User: The target is an actinomycete NAD(P)-dependent dehydrogenase of the short-subunit alcohol dehydrogenase family: MTATYDYTGKSVLVTGGTKGIGAGIARAFQEAGAEVTVCARTPPASDEFRFVQADVRVPEDVERLVAGFDRLDVVVNNAGGSPYAPLEGTSPRLHARVIELNLTAPLLVAQYAYPLLAAARGAIVMIGSSSGTRPSPGTSAYGAAKAGLHHLARCLAAEWAPHVRVNTVIVGLAATESAAGHYGEHGDGRLGAAIPAGRLATPEDVARACLWLSVPGYVTGAEVRVDGGGEIPYWRHLAGDLAAESAPSRPESALQKGGAPAPPRTLTG

The starting nanobody is: QVQLVESGGGLVQAGGSLRLSCAASGSIGDALWTGWYRQAPGKQRELVAAIDIDDWLDYADSVKGRFTLSRDNAKNTVYLQMNSLKPEDTAVYYCNVQYTGNYWGQGTQVTVSS

Here is the predicted structure of the unmutated complex.
């Protein structure tokens, strides 16, 4: 059984929609019949979607982007990300830029899009992150920005009702088309084992939530976790391992010996 | 999928120079961030230099003025020119590219002898 949506005659903007999660969101709206526009700072390799070159951190770019629409029914604020940026080992200038991309830019897009969205009685979906809801060492500025984004969405939902609905999709660890290039072929499988659902989120998982939240209705100010149930508490594994070490001897099956930890992977959602 | 292949590491005397290269199988012009990190034995990985999609550059204070990051979008390659090398620059250097997900190279060893 699948849910289907009809966005025929609707106009949708997906920021950062040329790759990864953003492209998956854009594709889902297009398959639902929407006229989809994506934006990014550089042109994509393909012309799958209508593309507008824009830096969503620059107010003039956002104004020009929005001016190109006759009608705008849905905005998905997806542009975002962060390098691995340990707080003390990264320049203050880079931290400021991370906050700008992940919090200020969605604010600017929402601000400039509001007149068209209100006229259409449309919706905004903010793409948040589990890094904004639980500690994320190595990406603390990103996590702070995403926590702020979640709260901004709640504020705007109250402020702009009943004309524009504003909701957040909180994305957990996600696999993208480019996820295979890490420290060995098994990296994504190991991370999947830490997730109750047994796998990373896909762009399609996120897109399904965006389609649902963008349908006119009674949902505004909501935060929807698309994280496969979150993360299995690591202390449960440690407690199990300690209990296993105290148990009677196992059969002569091989005793596993742990290796050196892999370098950290930076995951953004 | 994106693969990153690093090259240019090696052994050099203090005061010398090296140029690291990172060739990407995908377009680096689309990346939100591209950077070089390093990790010395017993230390945490640190960000050495980063460039964003607008060619905005930032450097760790310890390397500012000595290292230069550059990007060739036509060749999908990012470079780190390392001048006036010091023994404390000894580390494994990693290339990282971020689109919506993060991609790391395997690392290249830089050893600076005194």
């Amino acid at each position: 059984m699948t849910a289907t949506y009809d966005y025929t005659g609707k106009s949708v903007l997906v920021t950062g929609g040329t790759k990864g999660i953003g492209a998956g969101i854009a594709r889902a709206f297009q398959e639902a019949g929407a006229e989809v526009t994506v934006c990014a700072r550089t042109p994509p390799a393909s012309d799958e979607f209508r593309f507008v070159q824009a830096d969503v951190r620059v107010p003039e770019d956002v104004e020009r982007l929005v001016a190109g629409f006759d009608r705008l029914d849905v905005v998905v604020n997806n542009a975002g990300g962060s390098p691995y940026a340990p707080l003390e080992g990264t320049s203050p200038r880079l931290h400021a830029r991370v906050i700008e991309l992940n919090l200020t830019a969605p604010l600017l897009v929402a601000q400039y899009a509001y007149p068209l969205l209100a006229a259409a009685r449309g919706a905004i979906v903010m793409i948040g992150s589990s890094s904004g809801t639980r500690p994320s060492p190595g990406t603390s500025a990103y996590g702070a920005a995403k926590a702020g984004l979640h709260h901004l969405a709640r504020c705007l939902a109250a402020e702009w009702a009943p004309h524009v609905r504003v909701n957040t999709v909180i994305v957990g660890l996600a696999a993208t088309e480019s996820a295979a290039g890490h420290y060995g072929e098994h990296g994504d499988g190991r991370l999947g084992a830490a997730i109750p659902a047994g796998r990373l989120a896909t762009p399609e998982d996120v897109a399904r939530a965006c389609l649902w939240l963008s349908v006119p209705g009674y949902v505004t100010g909501a935060e929807v976790r698309v994280d496969g149930g979150g993360e299995i508490p690591y202390w449960r594994h440690l407690a199990g391992d300690l209990a296993a070490e105290s148990a009677p001897s196992r059969p002569e099956s091989a005793l596993q010996k742990g290796g050196a930890p892999a370098p950290p992977r930076t995951l953004t959602g | 999928q994106v693969q990153l292949v690093e090259s240019g590491g090696g052994l050099v005397q203090a005061g010398g120079s090296l140029r690291l290269s990172c060739a990407a199988s995908g377009s680096i012009g689309d990346a939100l961030w591209t950077g070089w990190y390093r990790q010395a034995p017993g230390k945490q990985r640190e960000l050495v230099a980063a460039i964003d999609i607008d060619d905005w550059l930032d450097y760790a204070d310890s390397v500012k003025g000595r290292f230069t990051l550059s990007r060739d979008n036509a060749k999908n390659t990012v470079y780190l020119q390392m001048n006036s090398l010091k023994p404390e620059d000894t580390a494994v250097y990693y290339c990282n590219v971020q689109y919506t997900g993060n991609y790391w190279g395997q690392g290249t060893q830089v050893t600076v002898s005194s």

Where do they meet?

Reply: The structures and all changes in binding are predictions, not measurements. Numbering runs sequentially along each chain, without an antibody scheme.

The binder's CDR2 aspartates face target arginines: D52 pairs with R41 and R97, D54 with R41, and D58 with R93. Binder W33 rests on target S82, P83 and L94, binder W56 on target L94 and R97, and framework Y37 and W104 on target Y84.

User: With that as the parent sequence, what does D54W do?

Reply: The modelled interface deteriorates. D54 lies against target R41 and forms a salt bridge, which bulky, neutral tryptophan cannot make. That is a plausible cause, but the candidate has no reliable pose to inspect.

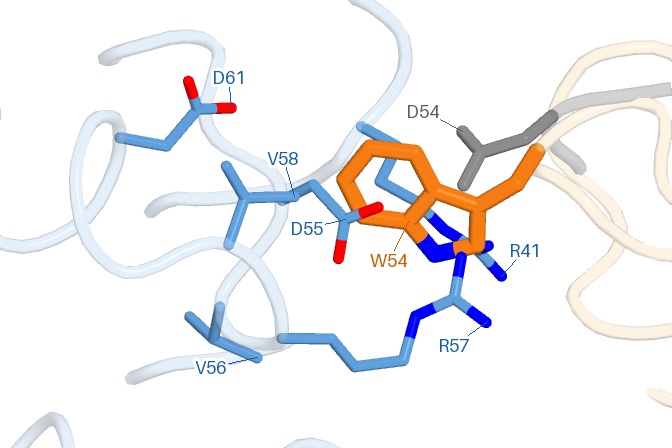
D54W overlaid on the parent pose near target R41 and R57, with the old side chain gray, the new one orange and target residues blue. Throughout, dashed lines are the polar contacts of just the one model drawn; the text goes by what most predictions agree on, which may be fewer bonds.

User: What about D58S, also in CDR2?

Reply: The modelled interface holds level, and the edit is not kept. D58 hydrogen-bonds to target S91 and pairs with R93, whereas serine only grazes target G89 in a different pose. The rearrangement may offset the lost bonds.

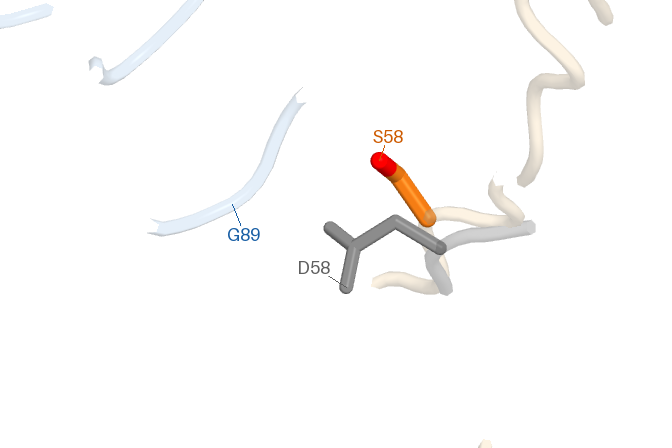
D58S beside target G89, with the old binder placed on the new pose.

User: And D54K?

Reply: The modelled interface deteriorates sharply, and no dependable pose emerges. Lysine puts a positive charge where aspartate pairs with target R41, probably turning attraction into repulsion.

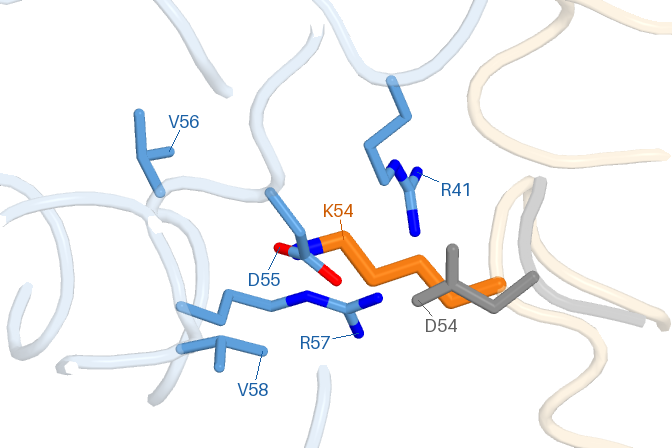
D54K overlaid on the parent pose near target R41, D55 and R57.

User: How does W33D in CDR1 fare?

Reply: With this edit the modelled interface deteriorates. Tryptophan spreads its rings over target S82, P83 and L94. A small, charged aspartate probably cannot cover that largely nonpolar patch, though its placement is uncertain.

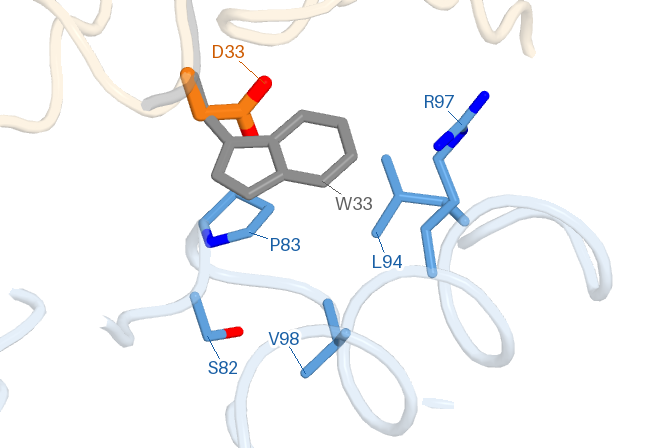
W33D overlaid on the parent pose near target S82, P83 and L94.

User: What happens with G101I in CDR3?

Reply: The modelled interface improves, and this candidate becomes the parent sequence. Glycine has no consistent contact, while isoleucine nestles against target Y183 and L191. Its branched hydrocarbon likely buries hydrophobic surface that glycine cannot reach.

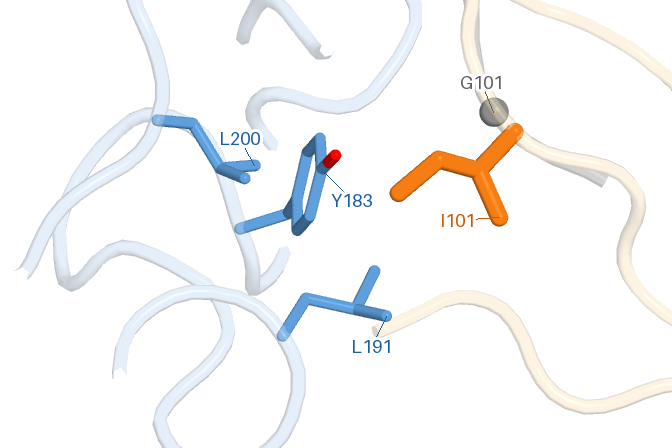
G101I near target Y183, L191 and L200, with the old binder placed on the new pose.

User: And N102H next door?

Reply: The modelled interface is essentially unchanged, so N102 stays. Asparagine skims target Y84, while histidine lies against both P83 and Y84. Binder W56 also gains contact with target L94, and binder Y99 with target A179, yet these additions bring no clear predicted benefit.

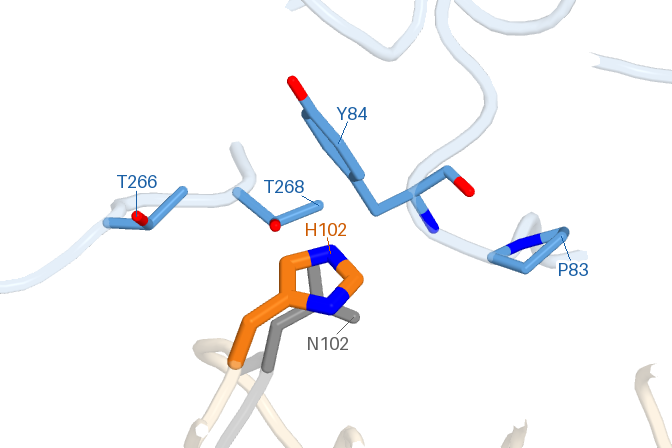
N102H beside target P83 and Y84.

User: What does Y103N do?

Reply: It improves the modelled interface and joins G101I in the parent sequence. This CDR3 tyrosine only brushes target Y183, whereas the shorter asparagine sits against it and forms a hydrogen bond. The W56 and Y99 contacts seen with N102H appear too, so the new bond is the likelier explanation.

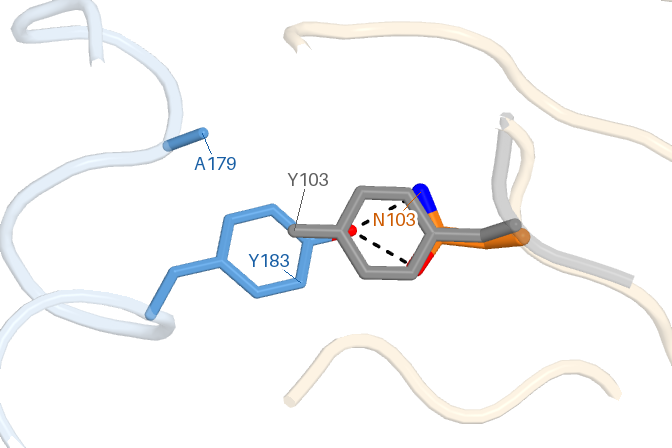
Y103N beside target A179 and Y183.

User: Suppose L32D, T100N and N103Y come together?

Reply: The modelled interface improves, and all three pass into the parent sequence. Neither residue at CDR1 position 32 makes a lasting contact. In CDR3, T100 hydrogen-bonds to the backbone of target A174 and, through its own backbone, to target T268. N100 merely grazes target I21, A174 and T176. The restored Y103 now keeps both the packing and the hydrogen bond with target Y183.

The pose shifts: binder Y99 gains target S178, while binder D30 leaves it and binder Q1 and V2 lose contacts with target H182. These changes do not readily explain the gain, and no single edit can take credit.

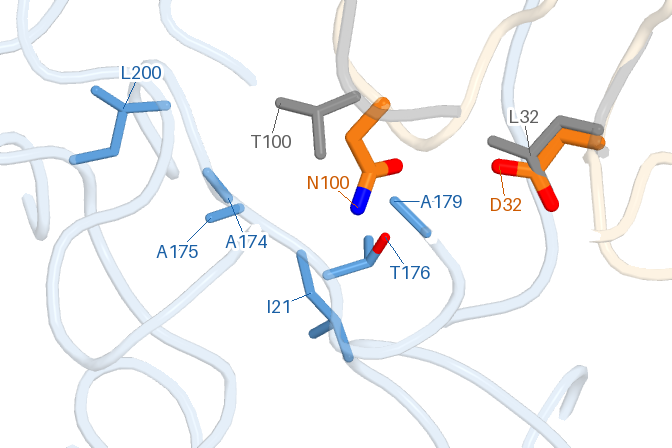
T100N and L32D, shown with target I21, A174 and T176.

User: How about Y59K, N100D and Y103W?

Reply: The modelled interface stays about the same, and the parent sequence stands. CDR2 position 59 bonds to target R93 through its backbone with either side chain. D100 fits more closely than asparagine, lying along target A174 to T176 and hydrogen-bonding to T176. W103 still meets target Y183 but loses the hydrogen bond. Gains and losses may cancel in the shifted pose.

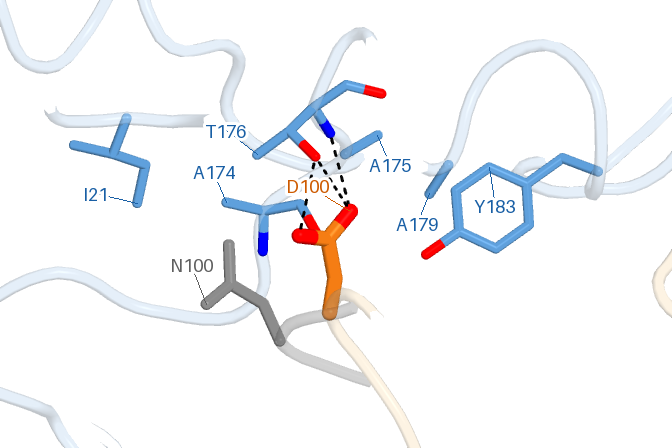
N100D beside target A174, A175 and T176.

User: And D54S, Y59H and Y103V?

Reply: Here the modelled interface deteriorates. In the parent sequence, D54 pairs with target R41 and also hydrogen-bonds to T42. Serine trades those bonds for hydrogen bonds to target R57 and R97. H59 keeps the backbone bond, while V103 leaves target Y183 for H182 as the pose moves. The losses at 54 or 103 could each be responsible.

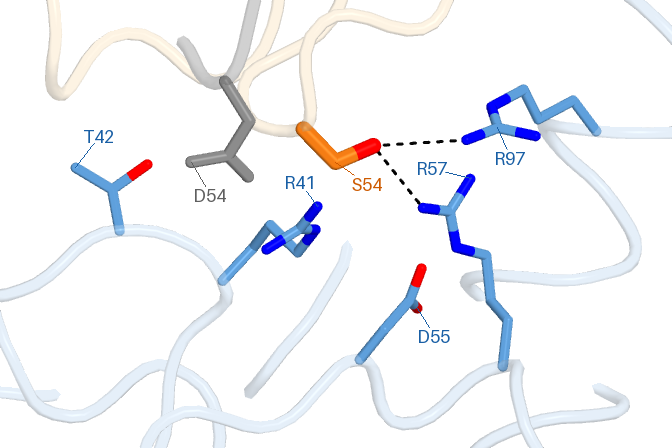
D54S among target R41, T42, R57 and R97.

User: What about W33E?

Reply: The modelled interface deteriorates severely, leaving no trustworthy pose. Glutamate is longer than aspartate but likewise offers charge in place of a broad ring, which seems ill suited to target S82, P83 and L94.

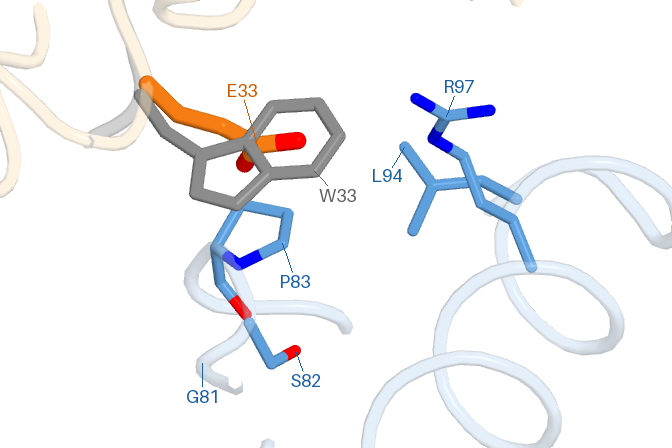
W33E overlaid on the parent pose near target S82, P83 and L94.

User: How does Q98R in CDR3 fare?

Reply: This candidate's modelled interface deteriorates. Arginine retains glutamine's hydrogen bond to the backbone of target S82 and adds contact with P83, so the contacts do not explain the result. The pose shifts, perhaps to accommodate the extra length or charge.

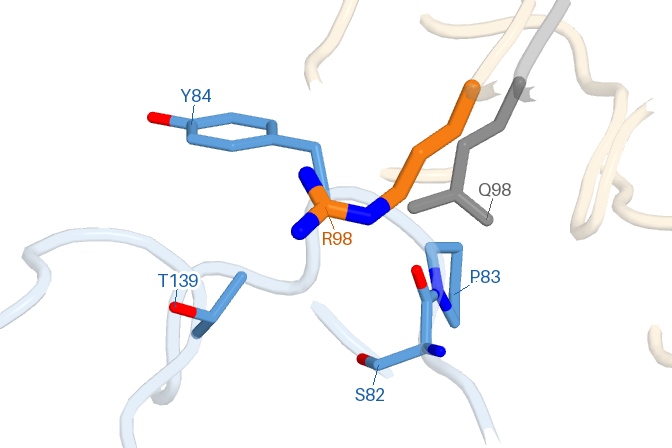
Q98R beside target S82, P83 and Y84.

User: What comes of I101S?

Reply: The modelled interface deteriorates. Isoleucine rests on target L191, whereas serine only skims target Y183. The binder also shifts, and its D54 loses a hydrogen bond to target T42. Like glycine, serine probably lacks the nonpolar bulk for this spot.

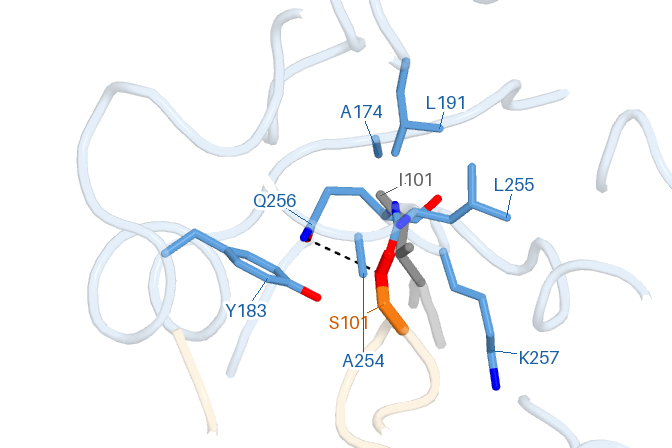
I101S near target Y183 and L191.

User: And D30E, D54N and Y103F?

Reply: Together they make the modelled interface deteriorate greatly. In CDR1, D30 forms a salt bridge with target K19, which E30 scarcely contacts. N54 keeps a hydrogen bond to target T42 but cannot form the salt bridge with R41. F103, lacking the hydroxyl, moves from target Y183 to H182. In the shifted pose, binder I101 also swaps target L191 for Y183. The lost charge pairs may matter, but the effects cannot be separated.

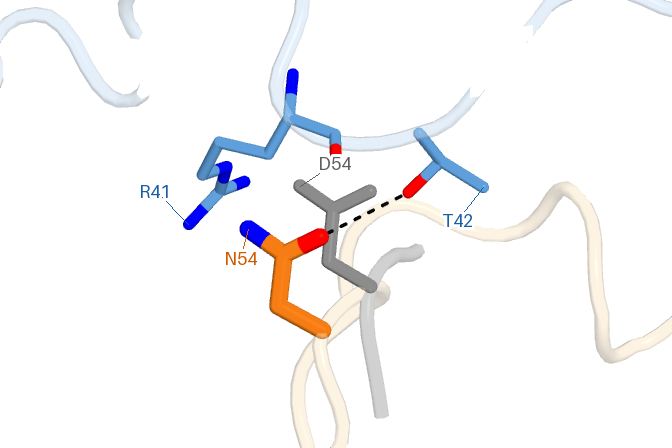
D54N beside target R41 and T42.

User: What about S27R, D54V and I101V?

Reply: The modelled interface deteriorates steeply, with no credible pose. S27 in CDR1 has no stable contact to lose. V54 cannot reproduce aspartate's bonds to target R41 and T42, and V101 shortens the side chain that meets target L191. The other edits at 54 make D54V a suspect, though it is not isolated here.

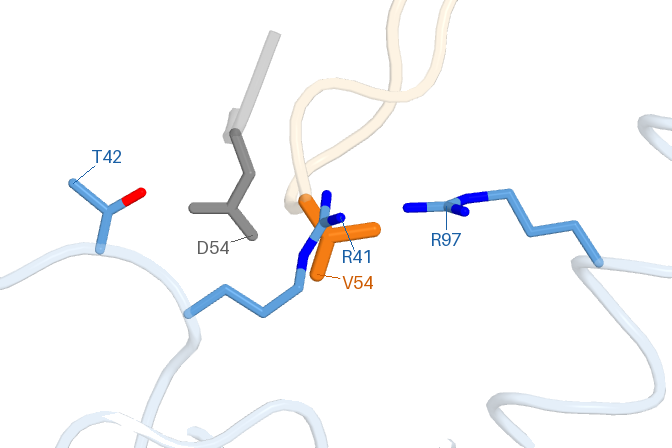
D54V overlaid on the parent pose near target R41, T42 and R97.

User: And W33Q?

Reply: The modelled interface deteriorates drastically, and the binder cannot be placed with confidence. Glutamine is neutral, so charge alone cannot explain the results at 33. Losing tryptophan's cover over target S82, P83 and L94 is the likely common cause.

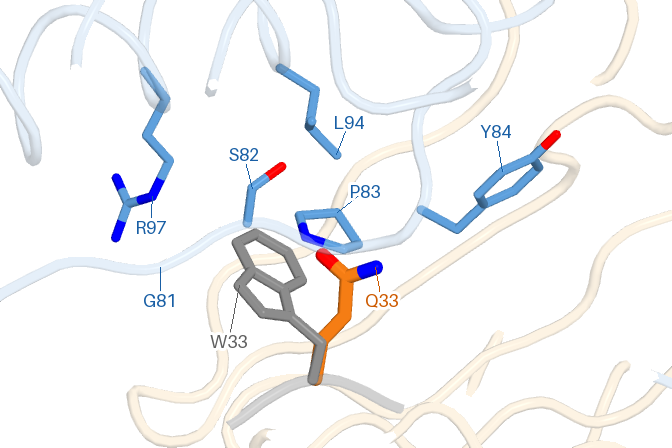
W33Q overlaid on the parent pose near target S82, P83 and L94.

User: Which design comes out best overall?

Reply: The one carrying L32D, T100N and G101I: QVQLVESGGGLVQAGGSLRLSCAASGSIGDADWTGWYRQAPGKQRELVAAIDIDDWLDYADSVKGRFTLSRDNAKNTVYLQMNSLKPEDTAVYYCNVQYNINYWGQGTQVTVSS

Its modelled interface improves greatly on the starting one, and is predicted with moderate confidence.

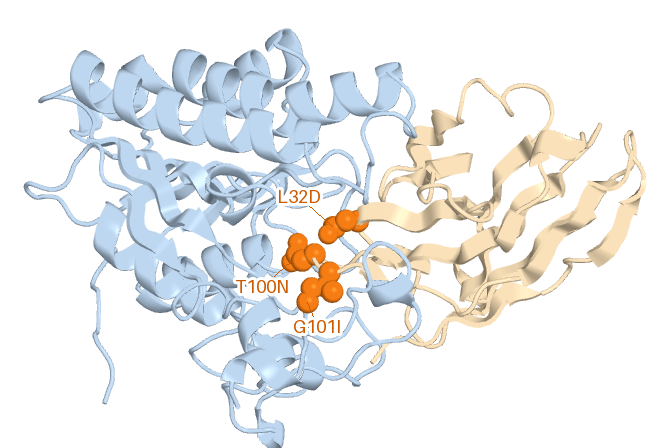
The final complex, with the target pale blue, the binder pale orange and the side chains that differ from the start as orange spheres.

User: What does this target want from a binder?

Reply: The predictions favor a broad aromatic at binder position 33 over target P83 and L94, aspartate at 54 against target R41 and T42, and a hydrophobic side chain such as isoleucine at 101 against target L191. At 103, they appear to favor a hydrogen bond to target Y183, which asparagine or tyrosine can supply.

Around these, binder D30 and D52 pair with basic target residues, Q98 bonds to the target backbone, and Y37, W56 and W104 add aromatic packing. Positions 58 and 102 seem more tolerant. The predictions argue against polar replacements for W33, removing or reversing the charge at 54, glycine or serine at 101, and arginine at 98.